# Designing a minibinder against a bacterial extradiol dioxygenase

The target is a bacterial extradiol dioxygenase, or possibly one domain of it.

Target sequence: MIAGIAHTALVVREYEEAIDFYCGKLGFIVVEDAQLKNKRWIRLRAPGRKGSEILLSRAVDDKQRASIGNQTGGRVLFFLHTDDFDSDYARFRAAGIEFTEGPWEESYGKVAVFKDLYGNRIDLIEPRTQGEAAVR

Starting binder sequence: LSEQETEKELDYFAFYNRKKLLKMTKAEQKAFLRAIFGGSMSDADLDEFVRILNAIIADKNNPVLRRADAEERARERRKGRRNR

Folding the sequences together gives this model.
């Protein structure tokens, strides 16, 4: 039985700038930062402690570097849930985060779209109700 | 999640926010933590969190922070930096 998705990889240029954005601005938490023989192992978790972890993966060749900011071919990379949209929206804007779409209301919740430090698109969603109707 | 891994999460949070936290008053630190953790923490829980983070940052012998700092310096040396 598959137990779940343990980590979702994020391809990064450098670890420290990605931590400054995801932890310093968004509020993600580093849960492990280990130097392994051939790589650095950095796991991030949301402050709400729900959903998949993010595993930071530094690009080491030109193909991987070309994917930075473009892991989905221009679609949304992450769909983040918040329990207080207005608070997180204001906080992210004050931190200089670029919101490219919204905010607007959907049947499933309040939504806006922002870019991470690399240009990956991220949804900020406050779900309206429990269940599958809260997520498209 | 073991008790040891939970303690490491607090240590990493203190480490990666240490420069920011050191420039803040305790009231500013509380507002910073409230902004991140929101309604998941009471006012008293936030006061305790501020106290814990400041204690971690002040502990020169914290093994997680010492190792993380040493690993950071070692990575900088490998990138060709010689006089920091």

All structures and outcomes described here are computed predictions, and none has been checked by experiment.

## Helices 4 and 1

What does p.Lys79Arg, an exchange of positive side chains in binder helix 4, do to the starting design? It is predicted to make no real difference, so the start remains the incumbent, the best design so far. Lys79 forms a salt bridge with target Glu14, while the arginine finds no lasting partner. That bridge therefore seems to contribute little.

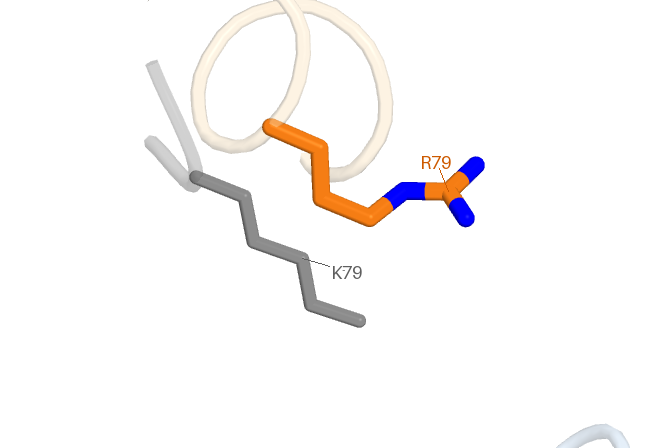
In this view of p.Lys79Arg, with the old binder laid onto the new pose, the old side chain is gray and the new one orange; target residues, blue in other close-ups, are too distant to appear. Dashes in these pictures mark polar contacts in a single prediction; some don't hold up in repeat predictions, and the text doesn't count them.

Can an arginine replace an aromatic ring in helix 1, as in p.Tyr16Arg? The mutant is predicted to bind worse and is set aside. Tyr16 rests against target Ile19 and Val30 and hydrogen-bonds to target Asp33 and Arg40. With arginine, the binder cannot be placed reliably, perhaps because a flexible, charged chain is a poor cover for those nonpolar residues.

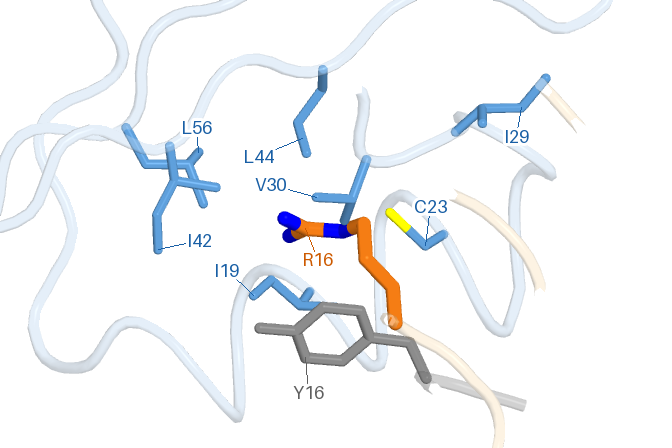
The p.Tyr16Arg mutant is laid onto the earlier pose, among target residues including Ile19, Ile29 and Val30.

How does lysine fare at the same position, in p.Tyr16Lys? The calculation disfavors it too, and the tyrosine stays. Again no dependable arrangement of the complex emerges. Lysine is slimmer than arginine, but it likewise lacks the ring that probably matches target Ile19 and Val30, and its charge may be unwelcome near target Arg40.

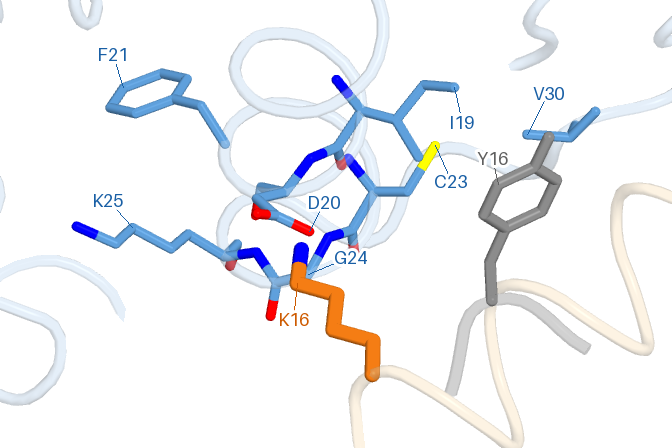
The p.Tyr16Lys mutant is overlaid on the earlier pose, with target residues including Ile19, Asp20 and Val30.

Does it matter if an acid in helix 1 is shortened by p.Glu9Asp? The mutation is predicted to be harmful and is not kept. Glu9 lies against target Val31 and forms a salt bridge with target Arg49, whereas the mutant's position on the target is uncertain. Since aspartate keeps the charge but has one methylene less, reach or its weaker preference for helices may be responsible.

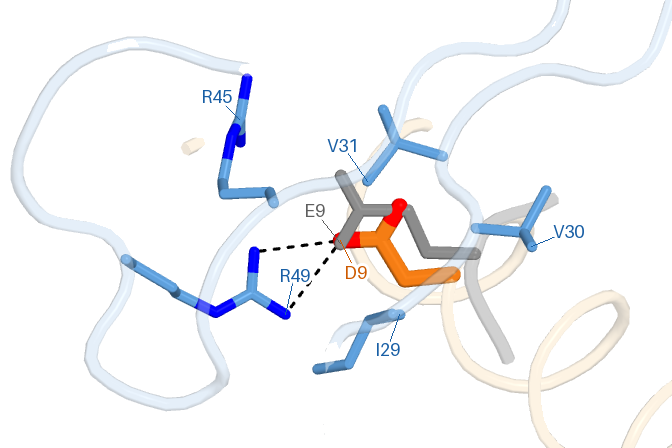
The site of p.Glu9Asp is shown with target Ile29, Val30, Val31, Arg45 and Arg49.

## Helix 2 and the other contact helices

What follows when p.Ala35Gly removes a methyl group from helix 2? The modelled interface improves, and this mutant becomes the incumbent. Ala35 only grazes target Asp88 and Arg91, but Gly35 hydrogen-bonds to that arginine through its backbone. Binder Glu9 also gains contact with target Ile29. Glycine usually costs a helix some stability, yet here it may let the main chain approach a polar partner.

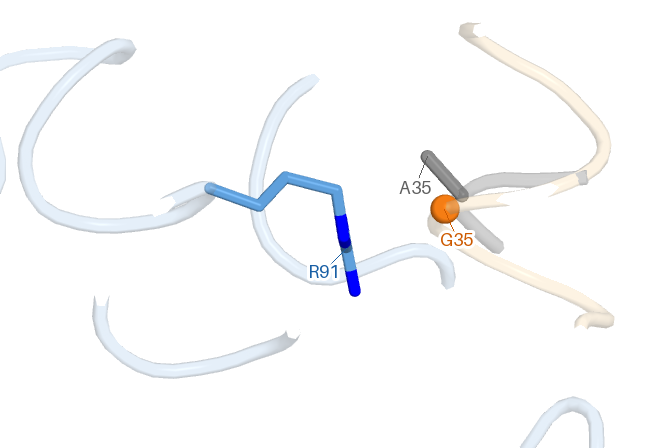
The p.Ala35Gly mutation appears beside target Arg91.

How does helix 1 respond to p.Phe13Pro? The modelled interface deteriorates sharply, and the incumbent stands. Phe13 leans on target Ile29, and the proline mutant has no convincing docked position. Proline both removes the aromatic surface and lacks the amide hydrogen that a helix uses for backbone bonding. Either loss could matter, and this mutant cannot separate them.

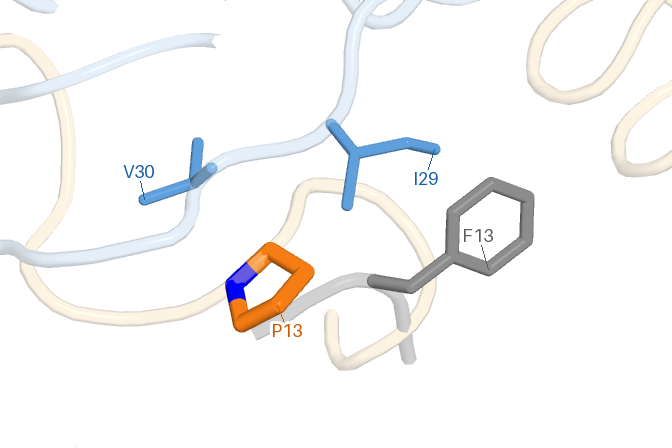
The p.Phe13Pro mutant is placed on the earlier pose, next to target Ile29 and Val30.

What if p.Arg75Trp puts a large ring into helix 4? The change is computed to be neutral, so arginine is retained. In the incumbent, Arg75 touches target Glu16 and pairs with its charge, while tryptophan lies against target Glu14 and Glu16. New salt bridges, from binder Glu71 to target Arg40 and from binder Arg78 to target Glu14, may help offset the lost pairing.

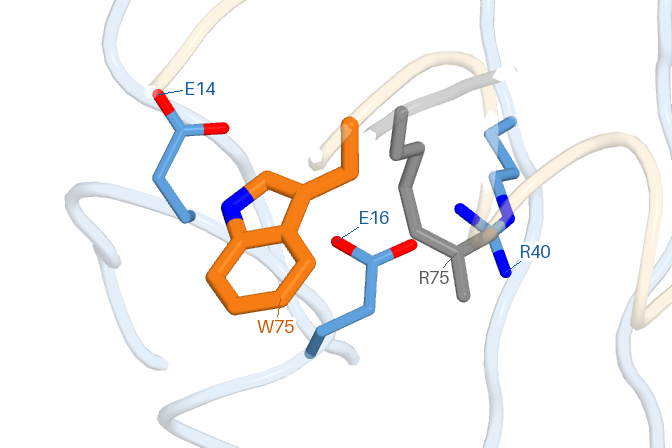
Target Glu14, Glu16 and Arg40 are drawn around p.Arg75Trp.

Is there a place for an acid in helix 2, as in p.Phe37Glu? This mutant is predicted to bind far worse and is dropped. Phe37 nestles against target Ile29 and Pro47, and with glutamate the calculation reaches no trustworthy binding mode. Those nonpolar side chains cannot compensate a carboxylate for the water it would lose, which probably explains the penalty.

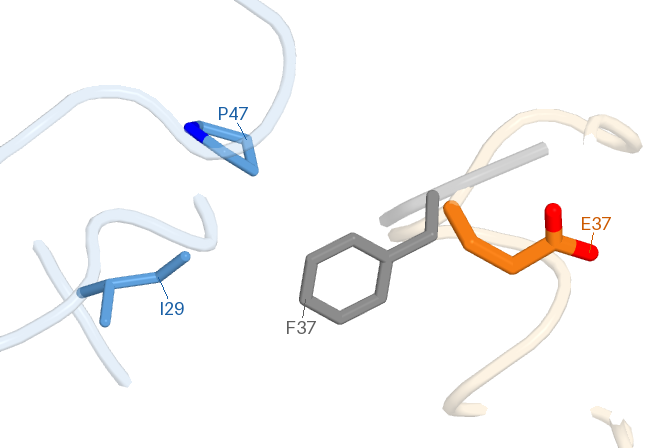
The p.Phe37Glu mutation is shown with target Ile29 and Pro47.

## The N-terminal loop and the contacts around target Asp33

What happens when p.Glu5Leu makes a position in the binder's N-terminal loop hydrophobic? The calculation strongly favors it, and the mutation joins Gly35 in a new incumbent. Glu5 has no persistent contact, whereas Leu5 settles against target Ile29. The backbone of binder Gln4 gains a hydrogen bond to target Arg45, although binder Glu9 loses touch with target Val31. Leucine plausibly extends the nonpolar cluster that binder Phe13 and Phe37 form around target Ile29.

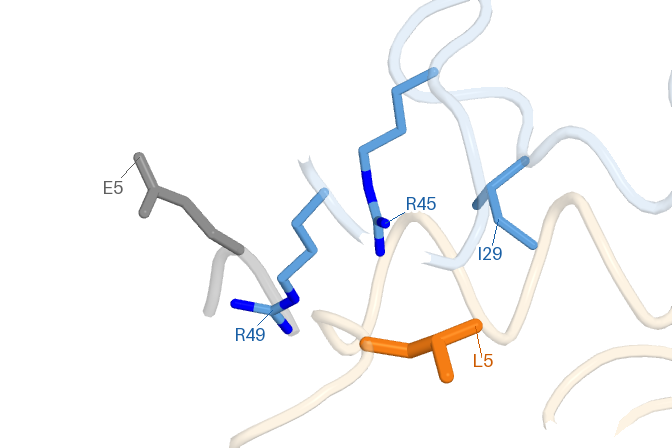
For p.Glu5Leu, the old binder is laid onto the new pose beside target Ile29, Arg45 and Arg49.

What does a longer side chain in helix 4 do, as in p.Ala68Met? It is predicted to be helpful and is carried forward with Leu5 and Gly35. Ala68 makes no regular contact with the target, but methionine reaches target Asp33, and binder Arg75 gains a hydrogen bond to target Gln35. The benefit may come from the added contact surface, the new bond, or both.

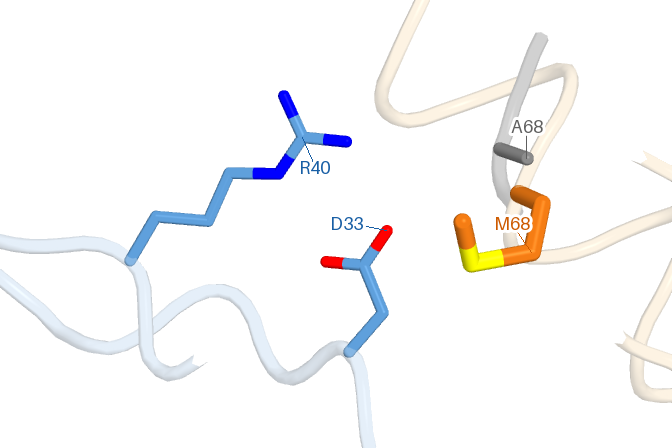
Target Asp33 and Arg40 accompany p.Ala68Met.

Would p.Gln4His, in the N-terminal loop, shift the balance? The modelled interface is about as good as before, and Gln4 stays. Both residues hydrogen-bond to target Arg45 through the backbone, and His4 adds a similar bond to target Arg49. Because these are main-chain interactions, the choice of side chain may matter little.

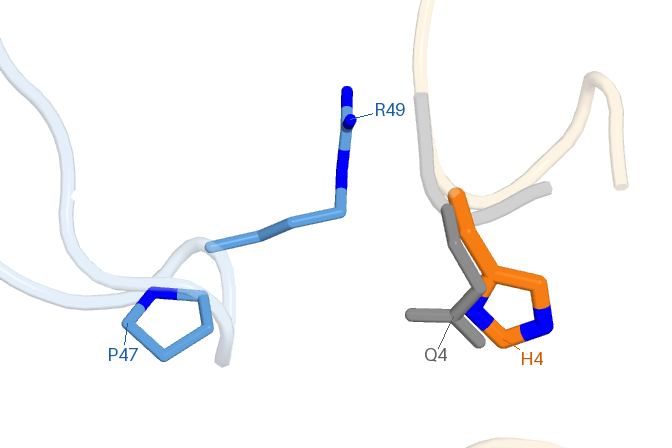
The p.Gln4His mutation is seen near target Pro47 and Arg49.

What is a hydroxyl in helix 1 worth when p.Tyr12Phe takes it away? Its removal is predicted to be harmless but brings no gain, so the incumbent keeps tyrosine. Either ring lies along the target strand from Val30 to Asp33. The hydrogen bond to the backbone of target Asp33 disappears, as does one from the backbone of binder Glu3 to target Arg49, which suggests that the ring does most of the work.

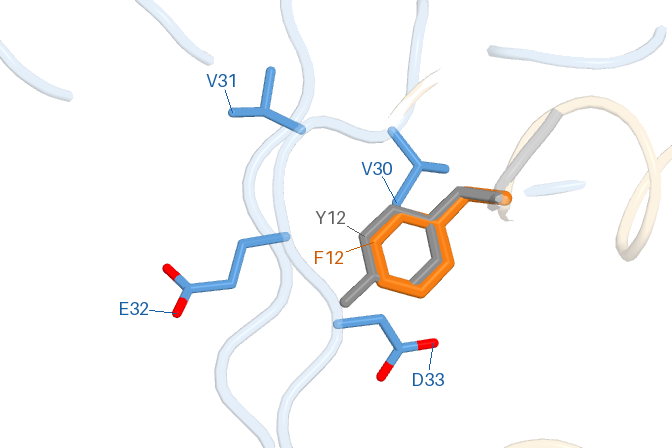
Target Val30, Val31, Glu32 and Asp33 are drawn alongside p.Tyr12Phe.

## Side chains of helices 4 and 2

Could a compact hydrophobic residue serve in helix 4, through p.Arg75Leu? The exchange is computed to be unfavorable and is not adopted. In this incumbent, Arg75 hydrogen-bonds to target Gln35 and lies against target Arg40 despite their like charges. Leucine merely brushes target Glu16, and seems to lack the reach and polarity for this surface.

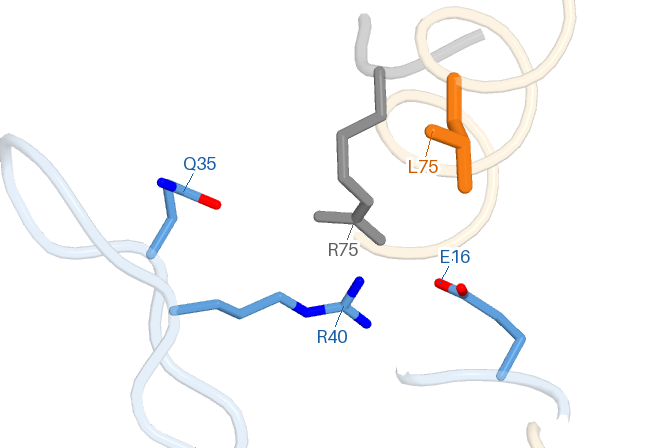
The p.Arg75Leu mutation is pictured with target Glu16, Gln35 and Arg40.

Are two hydrophobic residues interchangeable in helix 2, as p.Phe37Ile would have it? The calculation strongly disfavors the mutant, and phenylalanine remains. Isoleucine does not maintain the ring's contacts with target Ile29 and Pro47. The losses also spread: binder Phe13 parts from target Ile29, binder Ile36 from target Pro47, and binder Lys20 from the backbone of target Gly24. Taken with the glutamate mutant, this suggests that the site needs the ring's size and shape as well as its nonpolar character.

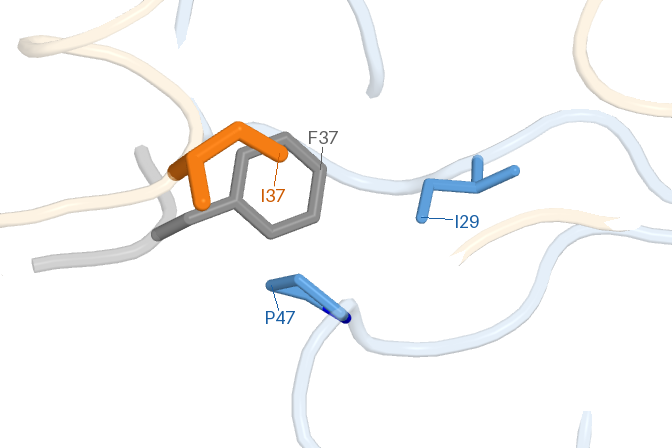
Target Ile29 and Pro47 are shown at the site of p.Phe37Ile.

What about p.Phe32Thr, which replaces another ring in the same helix? Predicted binding is essentially unchanged, and so is the incumbent. Phe32 makes only glancing contact with target Gly24, and threonine makes none that persists. Unlike binder Phe37, this ring appears to be peripheral to the interface.

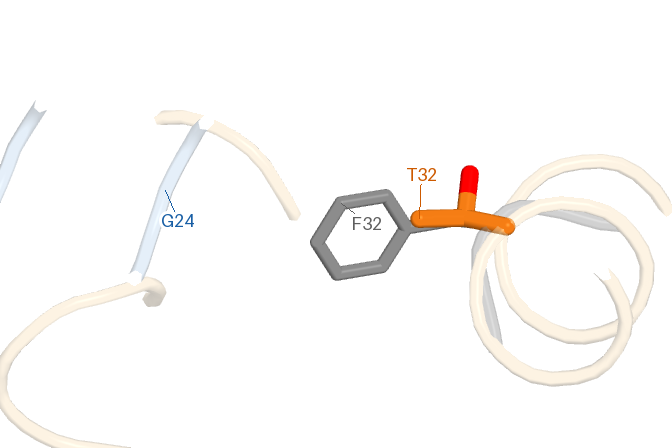
The p.Phe32Thr mutation is drawn with target Gly24.

Does a small polar ring suit helix 4, as in p.Arg75His? The modelled interface deteriorates, so Arg75 is kept. Histidine sits against target Glu16 and gives up the contacts with target Gln35 and Arg40. Both histidine and leucine are shorter than arginine, so reach may be the issue. The larger tryptophan is tolerated, though in an earlier incumbent where Arg75 has different partners.

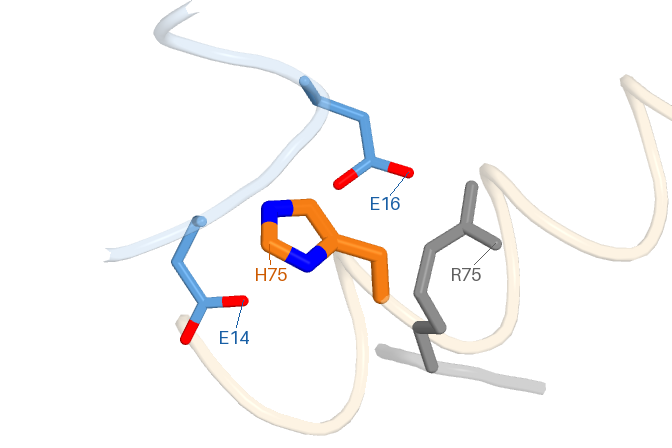
For p.Arg75His, the old binder is superposed on the new pose near target Glu14 and Glu16.

## From helix 1 into helix 2

How does a negative charge fare in helix 1, with p.Tyr16Glu? It is predicted to be very harmful, and the incumbent holds. The glutamate still touches target Ile19, but loses the tyrosine's contacts with target Val30, Asp33 and Arg40 and comes close to the like charge of target Asp20. Binder Arg75 also loses its bond to target Gln35, while the backbone of binder Gln4 gains one to target Arg49. Since charges of either sign are disfavored here, the missing tyrosine is the likely common cause, with repulsion perhaps adding to the cost.

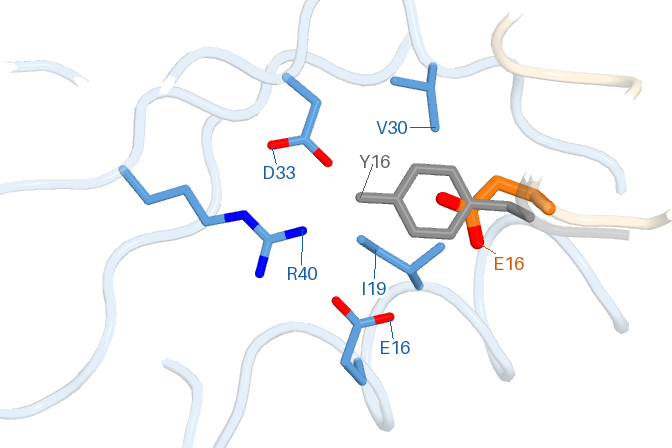
The binder mutation p.Tyr16Glu is shown among target Glu16, Ile19, Val30, Asp33 and Arg40.

One turn further along helix 1, what comes of p.Lys20Arg? The calculation has no clear preference, and lysine stays. Lys20 hydrogen-bonds to the backbone of target Gly24, whereas arginine rests against that glycine and forms a salt bridge with target Asp20. One polar interaction apparently substitutes for the other.

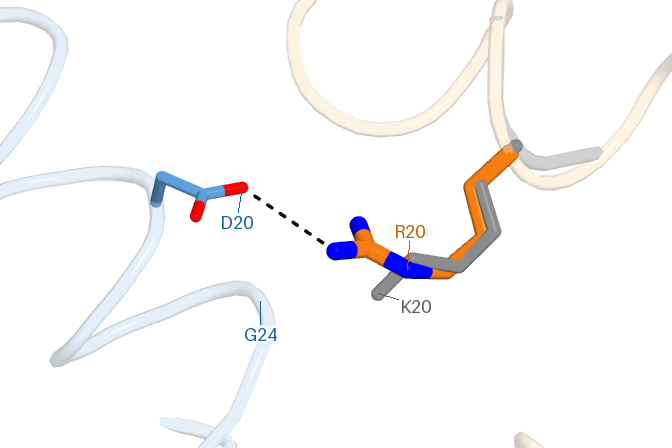
Target Asp20 and Gly24 appear beside p.Lys20Arg.

Does neutralizing an acid in helix 2 with p.Glu28Gln have any effect? The mutation is predicted to be neither helpful nor harmful and is left out. Neither side chain engages the target consistently, which probably explains the indifference. The backbone of binder Gln4 gains a hydrogen bond to target Arg49, with no evident benefit.

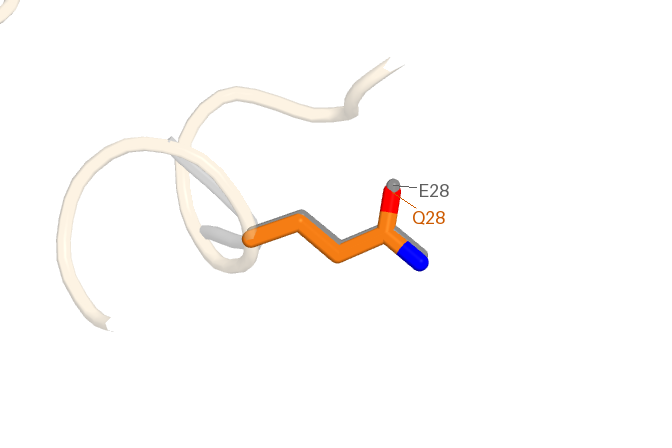
The p.Glu28Gln mutation is shown with no target residue near enough to be drawn.

## The whole interface

The best design overall carries p.Glu5Leu, p.Ala35Gly and p.Ala68Met. It is predicted to bind far better than the start, and its interface is modelled with confidence.

Final binder sequence: LSEQLTEKELDYFAFYNRKKLLKMTKAEQKAFLRGIFGGSMSDADLDEFVRILNAIIADKNNPVLRRMDAEERARERRKGRRNR

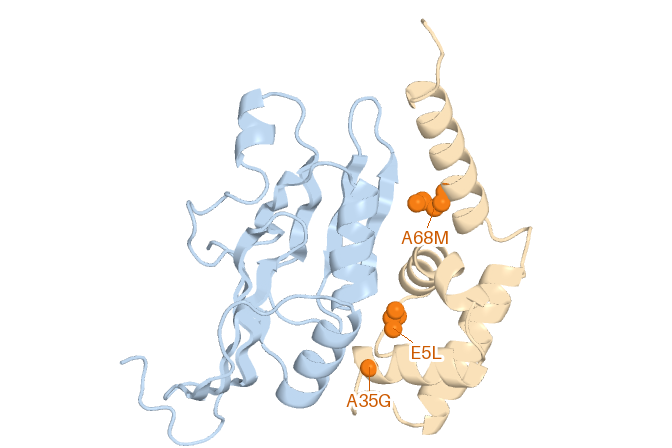
The whole final complex has the target in pale blue and the binder in pale orange, with side chains that differ from the start as orange spheres.

The predictions favor a binder that surrounds target Ile29 and Pro47 with nonpolar side chains: leucine at binder position 5, phenylalanine at 13 and 37, and Ile36 alongside, although that residue is not varied here. Binder position 16 does best with tyrosine, which combines a ring for target Ile19 and Val30 with hydrogen bonds to target Asp33 and Arg40. At binder position 12, either tyrosine or phenylalanine can cover the target strand.

Around this core, the calculation prefers glutamate to aspartate at binder position 9, which in the final model touches target Ile29 and pairs with target Arg45. It also favors binder Gly35 beside target Arg91, binder Met68 against target Asp33, and the long binder Arg75 reaching target Gln35. Binder positions 4, 20, 28, 32 and 79 tolerate the substitutions tried, and an extra hydrogen bond or salt bridge does not by itself promise a gain.

The changes to avoid in the binder, according to the predictions, are a charged residue at 16, proline at 13, an acid or a smaller branched residue at 37, and shorter side chains at 9 and 75.